On one face of this target, a phenylalanine in a loop offers an aromatic side chain beside a glycine, the most distinctive feature of the site. Helices flank it, bringing a mixture of greasy, basic and acidic side chains. The target was an ArsR family transcriptional regulator from Bacteria, and the chain modelled may be a single domain of it. ArsR family proteins are typically DNA-binding repressors, many of them responsive to metal ions. The binder was a nanobody of 125 residues, changed a few residues at a time. Both the structures and the effects of the sequence changes were computed by a structure prediction model, not measured.

Target sequence: MLNPNNKTHVIRSVMKAIYNLSDEENYSVYDAEDIASYLGLKQKIVDETIAILWDAGFLVECMTREDDGAATYCLTDRAIDLVEMG

Starting nanobody sequence: QVQLVESGGGSVQAGGSLRLSCAASGTTSSIVYYGWFRQAPGKEREGVAALIVSVSVEYYADSVKGRFTVSLDNAKNTVYLQMNSLKPEDTALYYCAAATGTYDSSSSRNDFEYWGQGTQVTVSA

In silico complex, binder last:
Amino acid sequence: MLNPNNKTHVIRSVMKAIYNLSDEENYSVYDAEDIASYLGLKQKIVDETIAILWDAGFLVECMTREDDGAATYCLTDRAIDLVEMG
Amino acid sequence: QVQLVESGGGSVQAGGSLRLSCAASGTTSSIVYYGWFRQAPGKEREGVAALIVSVSVEYYADSVKGRFTVSLDNAKNTVYLQMNSLKPEDTALYYCAAATGTYDSSSSRNDFEYWGQGTQVTVSA
């Protein structure tokens, strides 16, 4: 059960979610709203966490969806290494 | 413009503890992420622990979870690896590594920009 007040747990969970939602070629069609739904977290919590991960060099914009223009997120190699470490 | 110097390695019996230190100098305010790695003879270098500086989020290899703890003293620009319940399998040369700035897509995967010389840890049965 995710505790949104536990920042460490939220950060790890968002990275893991992006990892799990990406395909084998590190390609994702899932935006911040999709990530929030996947984790059962409020949108604001996920948006703040994405900003932290972006600033630390763990995320890149993967694509812009054609139907709604939403940006999707993929992990950088640094982030993949962390998630796969354990 | 970052230099990393490890210390604290040594020999210990199984079940013992050691604390490794990694002192960073130079443009340390640009460091966003530290890692601890190890390499045993005849094996590939493997990640042991990592720390995201801005939020102090820690990651550990499964083989060391619950036994090792990474921490950072920002005032001293020193990252630590506390190693408890040491096993002979933990014997290796341990390296500190650091990465700066935001992701650069031209970099090869798994590259840290800065590495220390390493410090030897030997755990006897």

Residues were numbered sequentially along each chain. In the starting model, the nanobody's Tyr33 (CDR1) packed on the target's Phe58 and Leu82, and Ile52 (CDR2) also covered Phe58. Further along CDR2, Val55 and Val57 lay against the target's Ile11, Tyr59 packed on its Arg12, Met15 and Leu82, and the backbone of Glu58 hydrogen-bonded to Arg12. In CDR3, Arg109 formed salt bridges with the target's Asp81 and Glu84. This was the first parent sequence.

The first mutant combined tyrosine 59 to histidine in CDR2 with threonine 100 to arginine and glycine 101 to threonine in CDR3. Tyr59 packed on the target's Arg12, Met15 and Leu82, while Thr100 and Gly101 only grazed Arg78. The predicted affinity for the target worsened, and the parent sequence was kept. The mutant's placement was too uncertain for its contacts to be read. One possible reason is that Arg100 brought a second positive charge towards the target's Arg78.

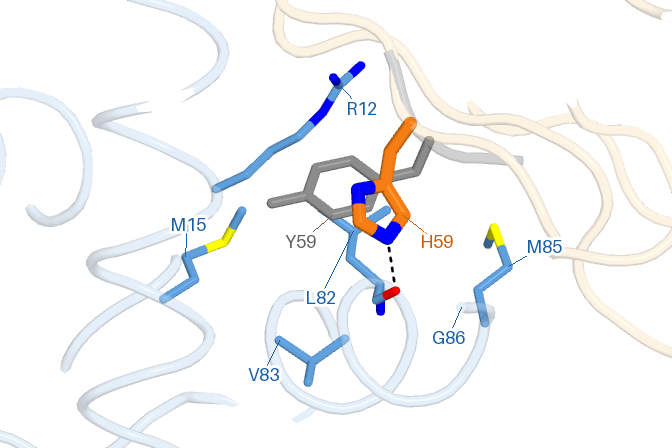
Tyrosine 59 to histidine, with the old side chain in gray, the new one in orange and the target's residues, including Arg12, Met15 and Leu82, in blue. Here and below, any dashes link polar atoms that lie close in one sampled model; the description keeps to bonds found in a majority of the models.

The next mutant carried two CDR3 mutations, asparagine 110 to lysine and phenylalanine 112 to methionine. Asn110 made slight contact with the target's Asp81, and Phe112 had no lasting contact. Introduced into this nanobody, the pair was predicted to improve binding to the target, and the mutant became the parent sequence. Lys110 now lay lightly against the target's Asp77, while Met112 remained without a steady partner. The gain may reflect a positive charge placed among acidic side chains.

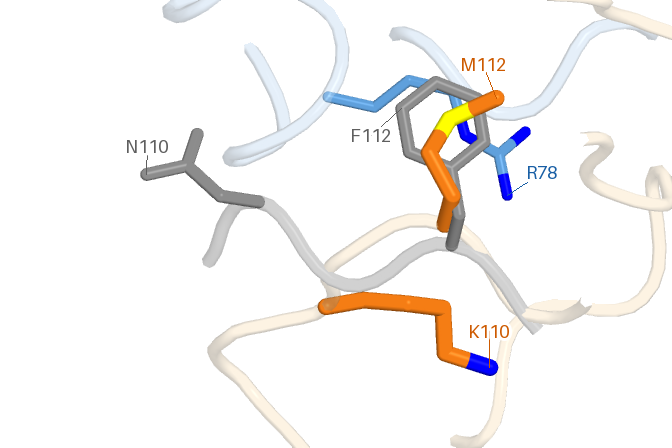
Asparagine 110 to lysine and phenylalanine 112 to methionine near the target's Arg78, with the old binder laid onto the new pose.

Serine 56 to glycine and valine 57 to serine in CDR2 were then combined with serine 107 to glycine in CDR3. Val57 packed on the target's Thr8 and Ile11; the two serines had no steady contact. Within the binding region, this combination was predicted to have a roughly neutral influence on binding, and the parent sequence stayed. Ser57 gained a hydrogen bond to the target's Thr8 but lost Ile11. The pose also shifted: Arg109 gained hydrogen bonds to the backbone of the target's Trp54 and Asp55, while the backbone bond from Glu58 to Arg12 disappeared. Polar gains probably offset the lost contacts.

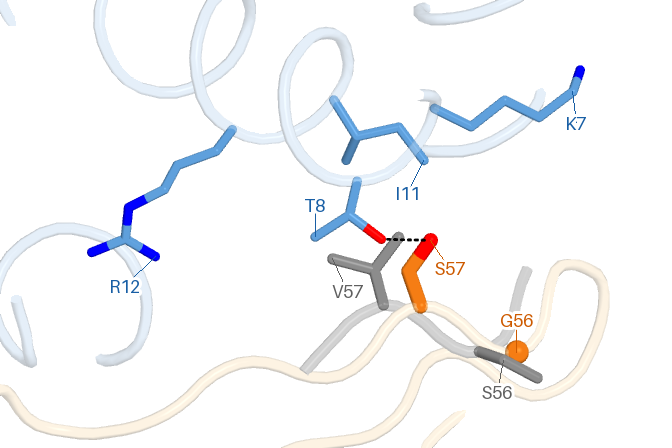
Valine 57 to serine and serine 56 to glycine, beside the target's Lys7, Thr8, Ile11 and Arg12.

Isoleucine 52 to glutamate, in CDR2, was tested with lysine 110 to arginine and glutamate 113 to glycine, in CDR3. Ile52 packed on the target's Phe58, Lys110 lightly touched Asp77 and Glu113 lightly touched Arg78. The mutations were predicted to make the nanobody bind the target worse, so the parent sequence was retained. No reliable new contacts could be assigned. A charged side chain facing the aromatic Phe58 is a plausible cause, although the three mutations were not separated.

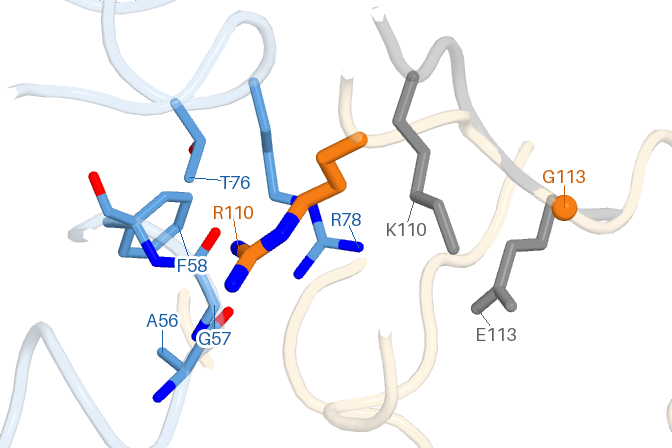
Lysine 110 to arginine and glutamate 113 to glycine near the target's Gly57, Phe58 and Arg78, with the mutant laid onto the earlier design's pose.

The following mutant joined tyrosine 33 to arginine in CDR1 with tyrosine 103 to glutamate and arginine 109 to proline in CDR3. In the parent model, Tyr33 packed on the target's Phe58, Arg78 and Leu82, Tyr103 packed on Thr76, and Arg109 brushed Asp77. Predicted affinity for the target worsened greatly, and the mutant was set aside. Its interface could not be placed with confidence. Arg33 would have brought like charge close to the target's Arg78, which may have contributed.

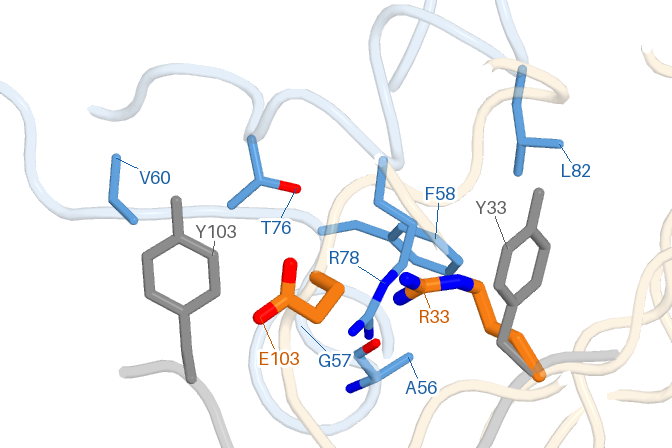
Tyrosine 33 to arginine and tyrosine 103 to glutamate near the target's Phe58, Thr76 and Arg78, with the mutant laid onto the earlier design's pose.

Tyrosine 59 to threonine in CDR2 was combined with glycine 101 to asparagine and serine 108 to arginine in CDR3. Tyr59 packed on the target's Arg12, Met15 and Leu82; Gly101 and Ser108 had only marginal contact with Asp55 and Asp77. Introduced together, these mutations were predicted to impair binding severely, leaving the parent sequence in place. The model gave no trustworthy account of the new contacts. Threonine is much smaller than tyrosine and lacks its ring, so it probably covered less of the target's surface.

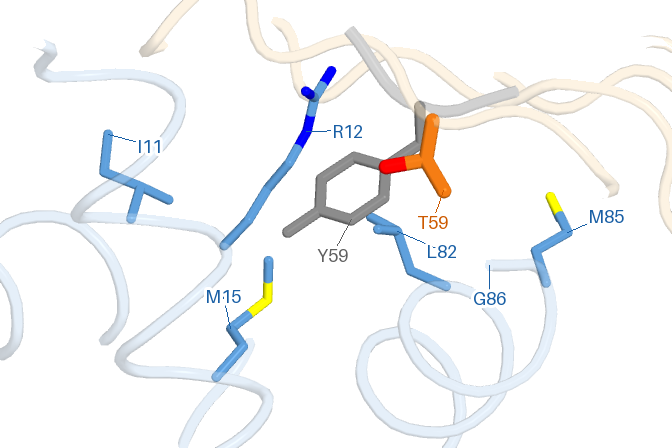
Tyrosine 59 to threonine beside the target's Arg12, Met15 and Leu82.

Next came tyrosine 33 to glutamate in CDR1, with threonine 102 to arginine and methionine 112 to arginine in CDR3. Tyr33 packed on the target's Phe58, Arg78 and Leu82, whereas Thr102 and Met112 had no lasting contact. Within the binding region, this combination was predicted to favor binding, and it became the parent sequence. Glu33 still packed on Phe58 and formed a salt bridge with the target's Arg78. Arg102 lightly met Trp54, Asp55, Leu59 and Val60, and Ala99 packed on Arg78; Arg112 found no steady partner. Tyr59 lost Met15, and Tyr103 lost Thr76. Opposite charges at Glu33 and Arg78 offer a likely reason, without isolating that mutation's share.

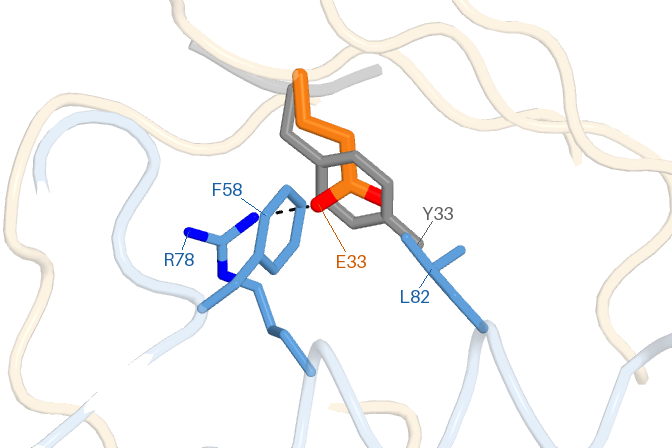
Tyrosine 33 to glutamate beside the target's Phe58, Arg78 and Leu82.

Valine 32 to aspartate in CDR1, glutamate 58 to arginine in CDR2 and aspartate 111 to serine in CDR3 formed the next mutant. Val32 packed on the target's Ala56, the backbone of Glu58 hydrogen-bonded to Arg12, and Asp111 made faint contact with Arg78. The nanobody was predicted to bind the target far worse, and the parent sequence did not change. The predicted arrangement was too unsure to interpret. Arg58 would have placed a positive charge near the target's Arg12, a possible source of repulsion.

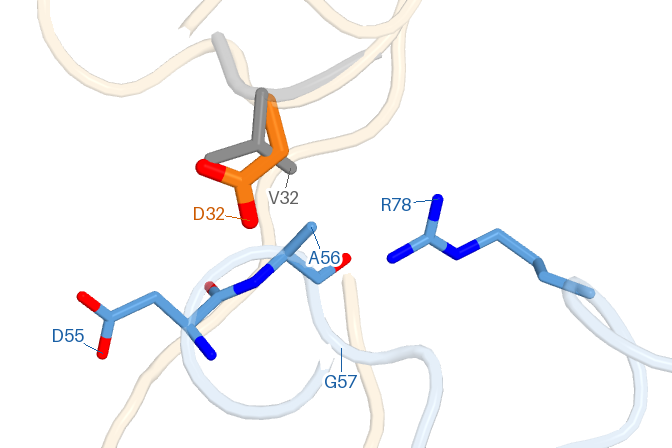
Valine 32 to aspartate near the target's Asp55, Ala56 and Arg78, with the mutant laid onto the earlier design's pose.

Valine 57 to alanine in CDR2 was paired with arginine 112 to methionine in CDR3. Val57 packed on the target's Thr8 and Ile11, while Arg112 had no steady contact. Predicted affinity for the target worsened, and the parent sequence was kept. Ala57 retained Thr8 but lost Ile11, Met112 grazed Arg78, and Lys65 gained a hydrogen bond to the backbone of the target's Gly86. Losing the positive charge of Arg112 near an acidic part of the target may have mattered, but the pair could not be divided.

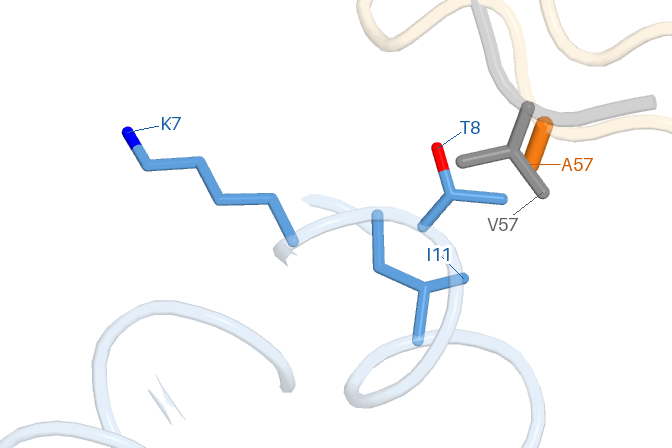
Valine 57 to alanine beside the target's Lys7, Thr8 and Ile11.

Glutamate 33 was returned to tyrosine in CDR1, together with isoleucine 52 to threonine and valine 57 to leucine in CDR2. Glu33 packed on the target's Phe58 and formed a salt bridge with Arg78, Ile52 packed on Phe58, and Val57 packed on Thr8 and Ile11. These mutations were predicted to impair binding strongly, and the parent sequence remained. Replacement contacts were not resolved with any certainty. The mutant lacked the negative charge that had paired with Arg78, one likely contributor.

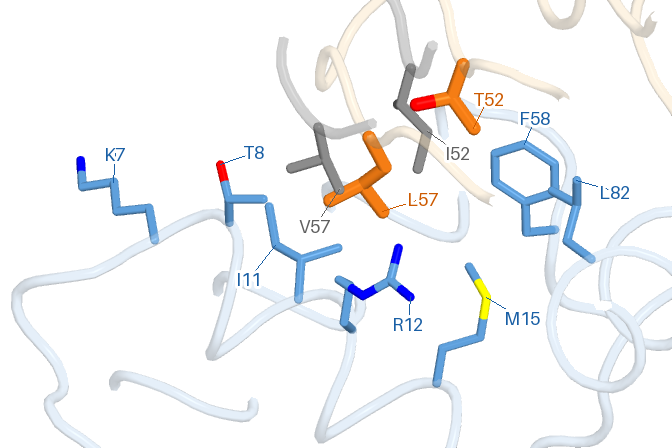
Valine 57 to leucine and isoleucine 52 to threonine near the target's Thr8, Ile11 and Phe58.

Valine 32 to threonine in CDR1 was joined to arginine 102 to isoleucine in CDR3. Val32 packed on the target's Ala56, and Arg102 lightly touched Trp54, Asp55, Leu59 and Val60. Within the binding region, the pair was predicted to disfavor binding by a wide margin, so it was not carried forward. The new interface was left undefined. Isoleucine cannot supply the positive charge that Arg102 held near the target's Asp55, which may explain part of the loss.

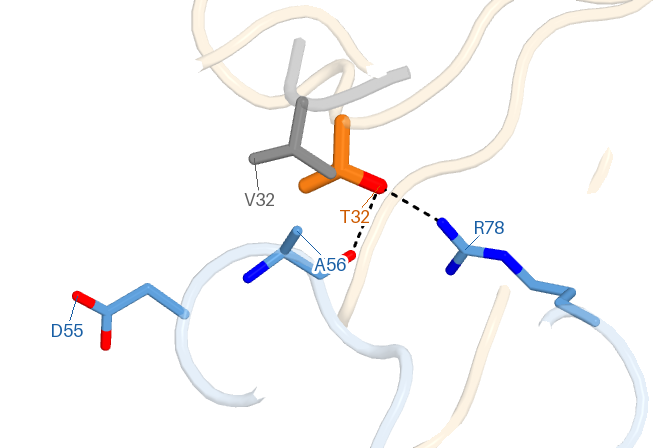
Valine 32 to threonine near the target's Asp55, Ala56 and Arg78.

Isoleucine 52 to alanine in CDR2 was tested with serine 106 to phenylalanine and serine 107 to aspartate in CDR3. Ile52 packed on the target's Phe58; neither serine had a steady contact. The mutations were predicted to make the nanobody bind far worse, and the parent sequence stood. Where the new side chains settled remained unclear. Alanine offers less nonpolar surface than isoleucine to cover Phe58, a reasonable but unproven explanation.

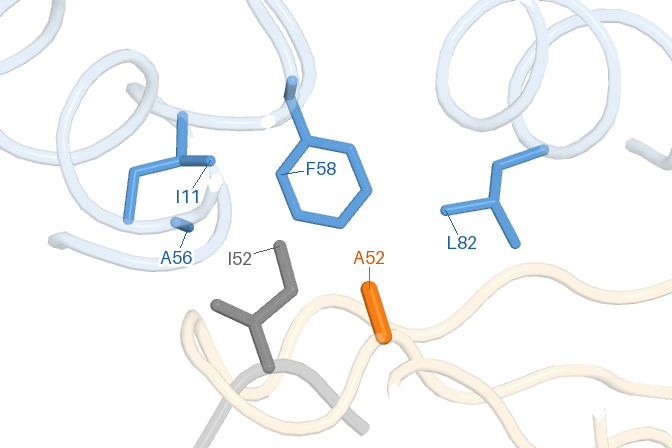
Isoleucine 52 to alanine beside the target's Ile11, Ala56, Phe58 and Leu82.

Another mutant held alanine 50 to isoleucine in CDR2, with serine 106 to threonine and arginine 109 to methionine in CDR3. Ala50 just reached the target's Leu82, while Ser106 and Arg109 had no steady contact in the current parent model. Predicted affinity for the target fell sharply, and the parent sequence was retained. Its contacts could not be trusted. The added bulk of Ile50 may have crowded the interface.

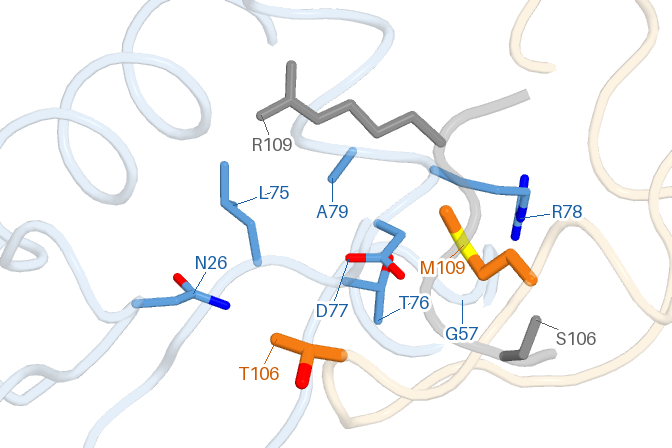
Arginine 109 to methionine and serine 106 to threonine near the target's Gly57, Thr76 and Asp77, with the mutant laid onto the earlier design's pose.

Valine 32 to threonine in CDR1 was next combined with valine 57 to alanine in CDR2. Val32 packed on the target's Ala56, and Val57 on its Thr8 and Ile11. Introduced into this nanobody, the pair was predicted to impair binding greatly, and the parent sequence was unchanged. No firm contacts emerged for either new residue. Threonine's greater polarity may have suited the nonpolar contact with Ala56 less well than valine.

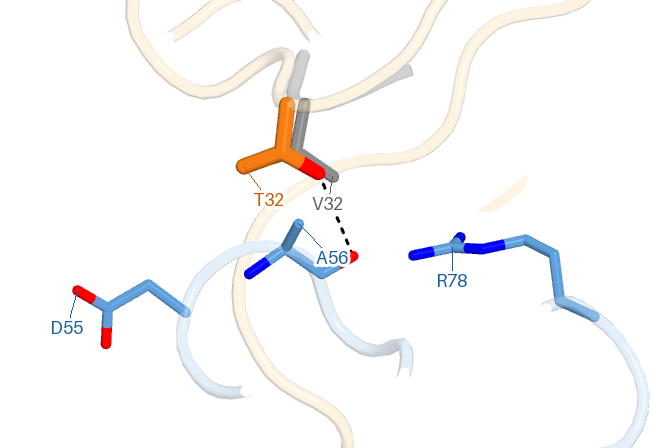
Valine 32 to threonine beside the target's Asp55, Ala56 and Arg78.

Valine 57 to phenylalanine and tyrosine 59 to valine in CDR2 accompanied serine 106 to glutamate in CDR3. Val57 packed on the target's Thr8 and Ile11, Tyr59 on Arg12 and Leu82, and Ser106 on nothing steadily. Within the binding region, this combination was predicted to disfavor binding strongly, and the parent sequence was kept. The modelled interface was again too doubtful to describe. Removing the aromatic ring at position 59 may have reduced coverage of Arg12 and Leu82.

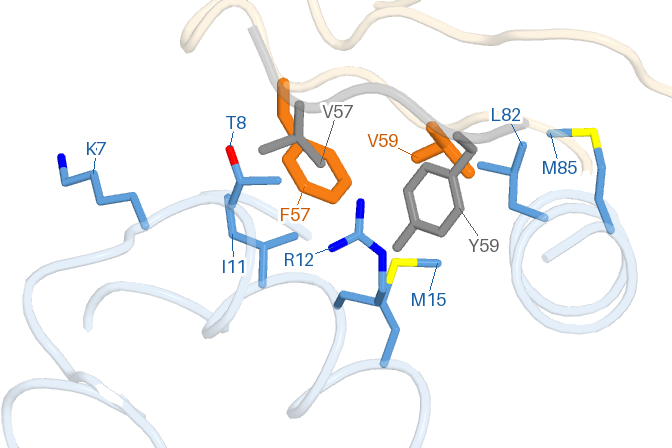
Tyrosine 59 to valine and valine 57 to phenylalanine near the target's Thr8, Ile11, Arg12 and Leu82.

Three CDR3 mutations followed: arginine 102 to asparagine, serine 106 to glycine and serine 108 to threonine. Arg102 lightly touched the target's Trp54, Asp55, Leu59 and Val60; the serines had no steady contact. The nanobody was predicted to bind the target worse, and the parent sequence stayed. Asn102 kept only slight contact with Trp54 and Asp55. The pose shifted, with Glu33 packing on Arg78, Val57 on Arg12, and Lys65 hydrogen-bonding to the backbone of Gly86, while Ala99 lost Arg78. The shorter, uncharged Asn102 was probably a poorer partner for Asp55.

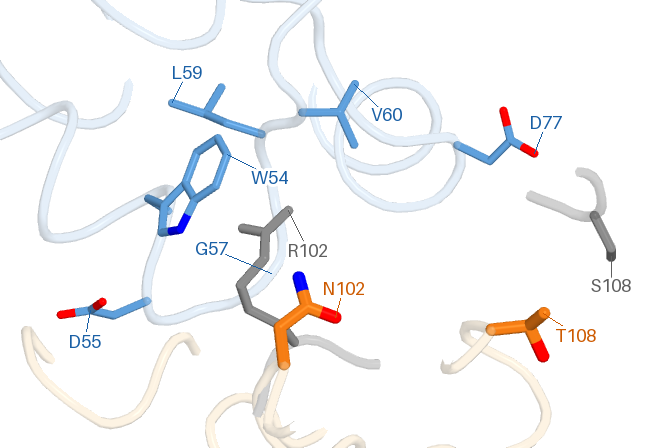
Arginine 102 to asparagine and serine 108 to threonine near the target's Trp54, Asp55, Leu59 and Asp77.

Isoleucine 52 to serine and valine 55 to tyrosine in CDR2 were combined with serine 108 to lysine in CDR3. Ile52 packed on the target's Phe58, Val55 on its Ile11 and Ile52, and Ser108 had no steady contact. Predicted affinity for the target dropped markedly, leaving the parent sequence as before. The model did not commit to a new set of contacts. A small, polar serine is a weaker match than isoleucine for the aromatic Phe58, though Tyr55 may also have contributed.

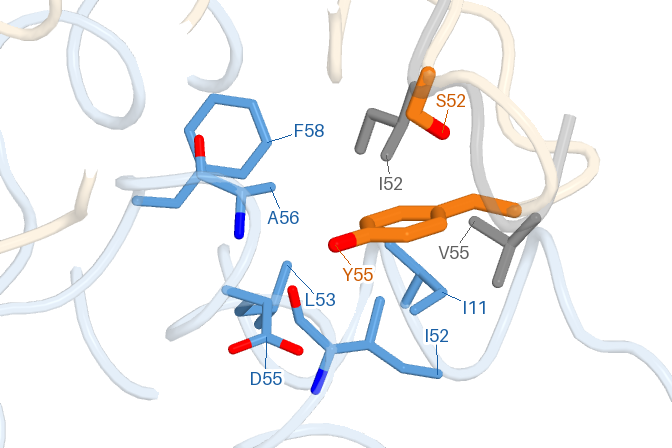
Valine 55 to tyrosine and isoleucine 52 to serine near the target's Ile11, Ile52 and Phe58, with the mutant laid onto the earlier design's pose.

A further CDR2 mutant combined valine 57 to alanine, glutamate 58 to threonine and tyrosine 59 to phenylalanine. Val57 packed on the target's Thr8 and Ile11, the backbone of Glu58 hydrogen-bonded to Arg12, and Tyr59 packed on Arg12 and Leu82. Introduced together, the mutations were predicted to improve binding, and the mutant became the parent sequence. Ala57 kept only Thr8. Thr58 retained the backbone bond and added a side-chain hydrogen bond to Arg12, while Phe59 packed on Arg12, Met15 and Leu82. Ala50 now packed on Leu82, and Val55 on Lys7. Phe59 kept the aromatic ring without the polar hydroxyl, which may have helped against this largely greasy patch.

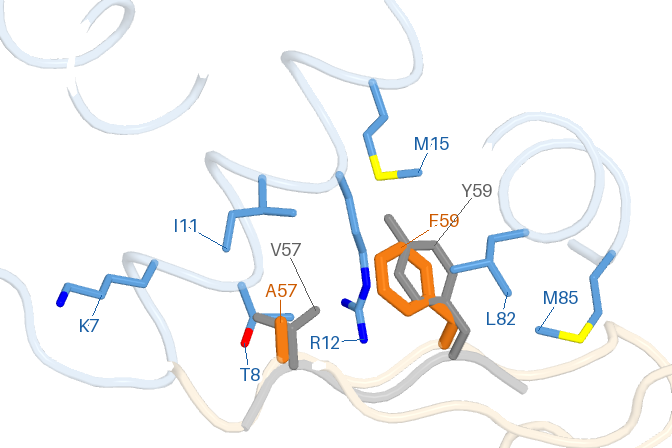
Tyrosine 59 to phenylalanine and valine 57 to alanine near the target's Thr8, Arg12, Met15 and Leu82.

Valine 32 to threonine in CDR1 was also tested in this parent sequence, with serine 107 to threonine and serine 108 to glycine in CDR3. Val32 packed on the target's Ala56, and neither serine had a steady contact. Within the binding region, the combination was predicted to disfavor binding strongly, and the parent sequence was retained. Thr32 still packed on Ala56 and gained a hydrogen bond to its backbone, Gly108 grazed Asp77, and Val55 lost Lys7. These modest changes do not explain so large a predicted loss.

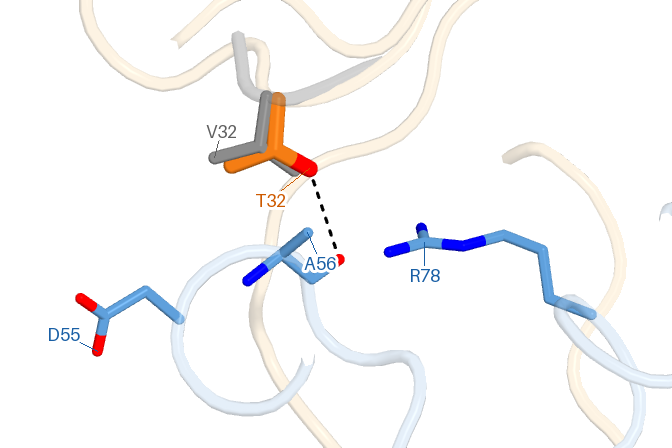
Valine 32 to threonine beside the target's Asp55, Ala56 and Arg78.

The best design overall was therefore the mutant with Ala57, Thr58 and Phe59, which also carried Glu33, Arg102, Lys110 and Arg112 from earlier steps. It was predicted to bind far better than the starting nanobody, with moderate confidence in its modelled interface.

Final nanobody sequence: QVQLVESGGGSVQAGGSLRLSCAASGTTSSIVEYGWFRQAPGKEREGVAALIVSVSATFYADSVKGRFTVSLDNAKNTVYLQMNSLKPEDTALYYCAAATGRYDSSSSRKDREYWGQGTQVTVSA

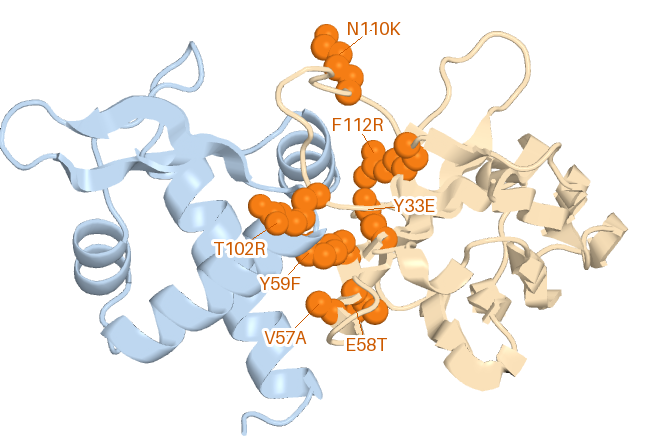
The whole final complex, with the target in pale blue, the nanobody in pale orange and the side chains that differ from the start as orange spheres.

The predictions favored a nonpolar centre for this target. Position 52 carried isoleucine against the target's Phe58, and every mutant with glutamate, threonine, alanine or serine there fared worse, although always alongside other mutations. Position 59 called for a large aromatic side chain over Arg12, Met15 and Leu82: phenylalanine appeared in an improved mutant, and histidine, threonine and valine only in poorer ones. Valine 32 was best left beside Ala56, since aspartate and threonine both accompanied large losses. At position 50, small alanine was the safer choice, and at position 55, valine; the single bulkier replacement tried at each came in a much poorer mutant.

Charge mattered around this centre. Position 33 favored glutamate, which could pair with the target's Arg78, whereas arginine there risked repulsion. Positions 102, 110 and 112 favored basic side chains, and in the final model these lay near Asp55, Asp77 and Asp81 respectively, although Arg112 also sat close to Arg78. At position 58, threonine could hydrogen-bond to Arg12, and arginine was best avoided. Position 57 was less settled: alanine appeared in better and worse mutants, serine was roughly neutral, and the larger leucine and phenylalanine appeared only in much poorer ones. Lys65, whose side chain hydrogen-bonded to the backbone of Gly86, and Asp62, whose backbone bonded to that of Met85, were never varied and are sensible to keep. Because most mutations were tested in groups, these preferences remain predictions about combinations, not proven effects of single residues.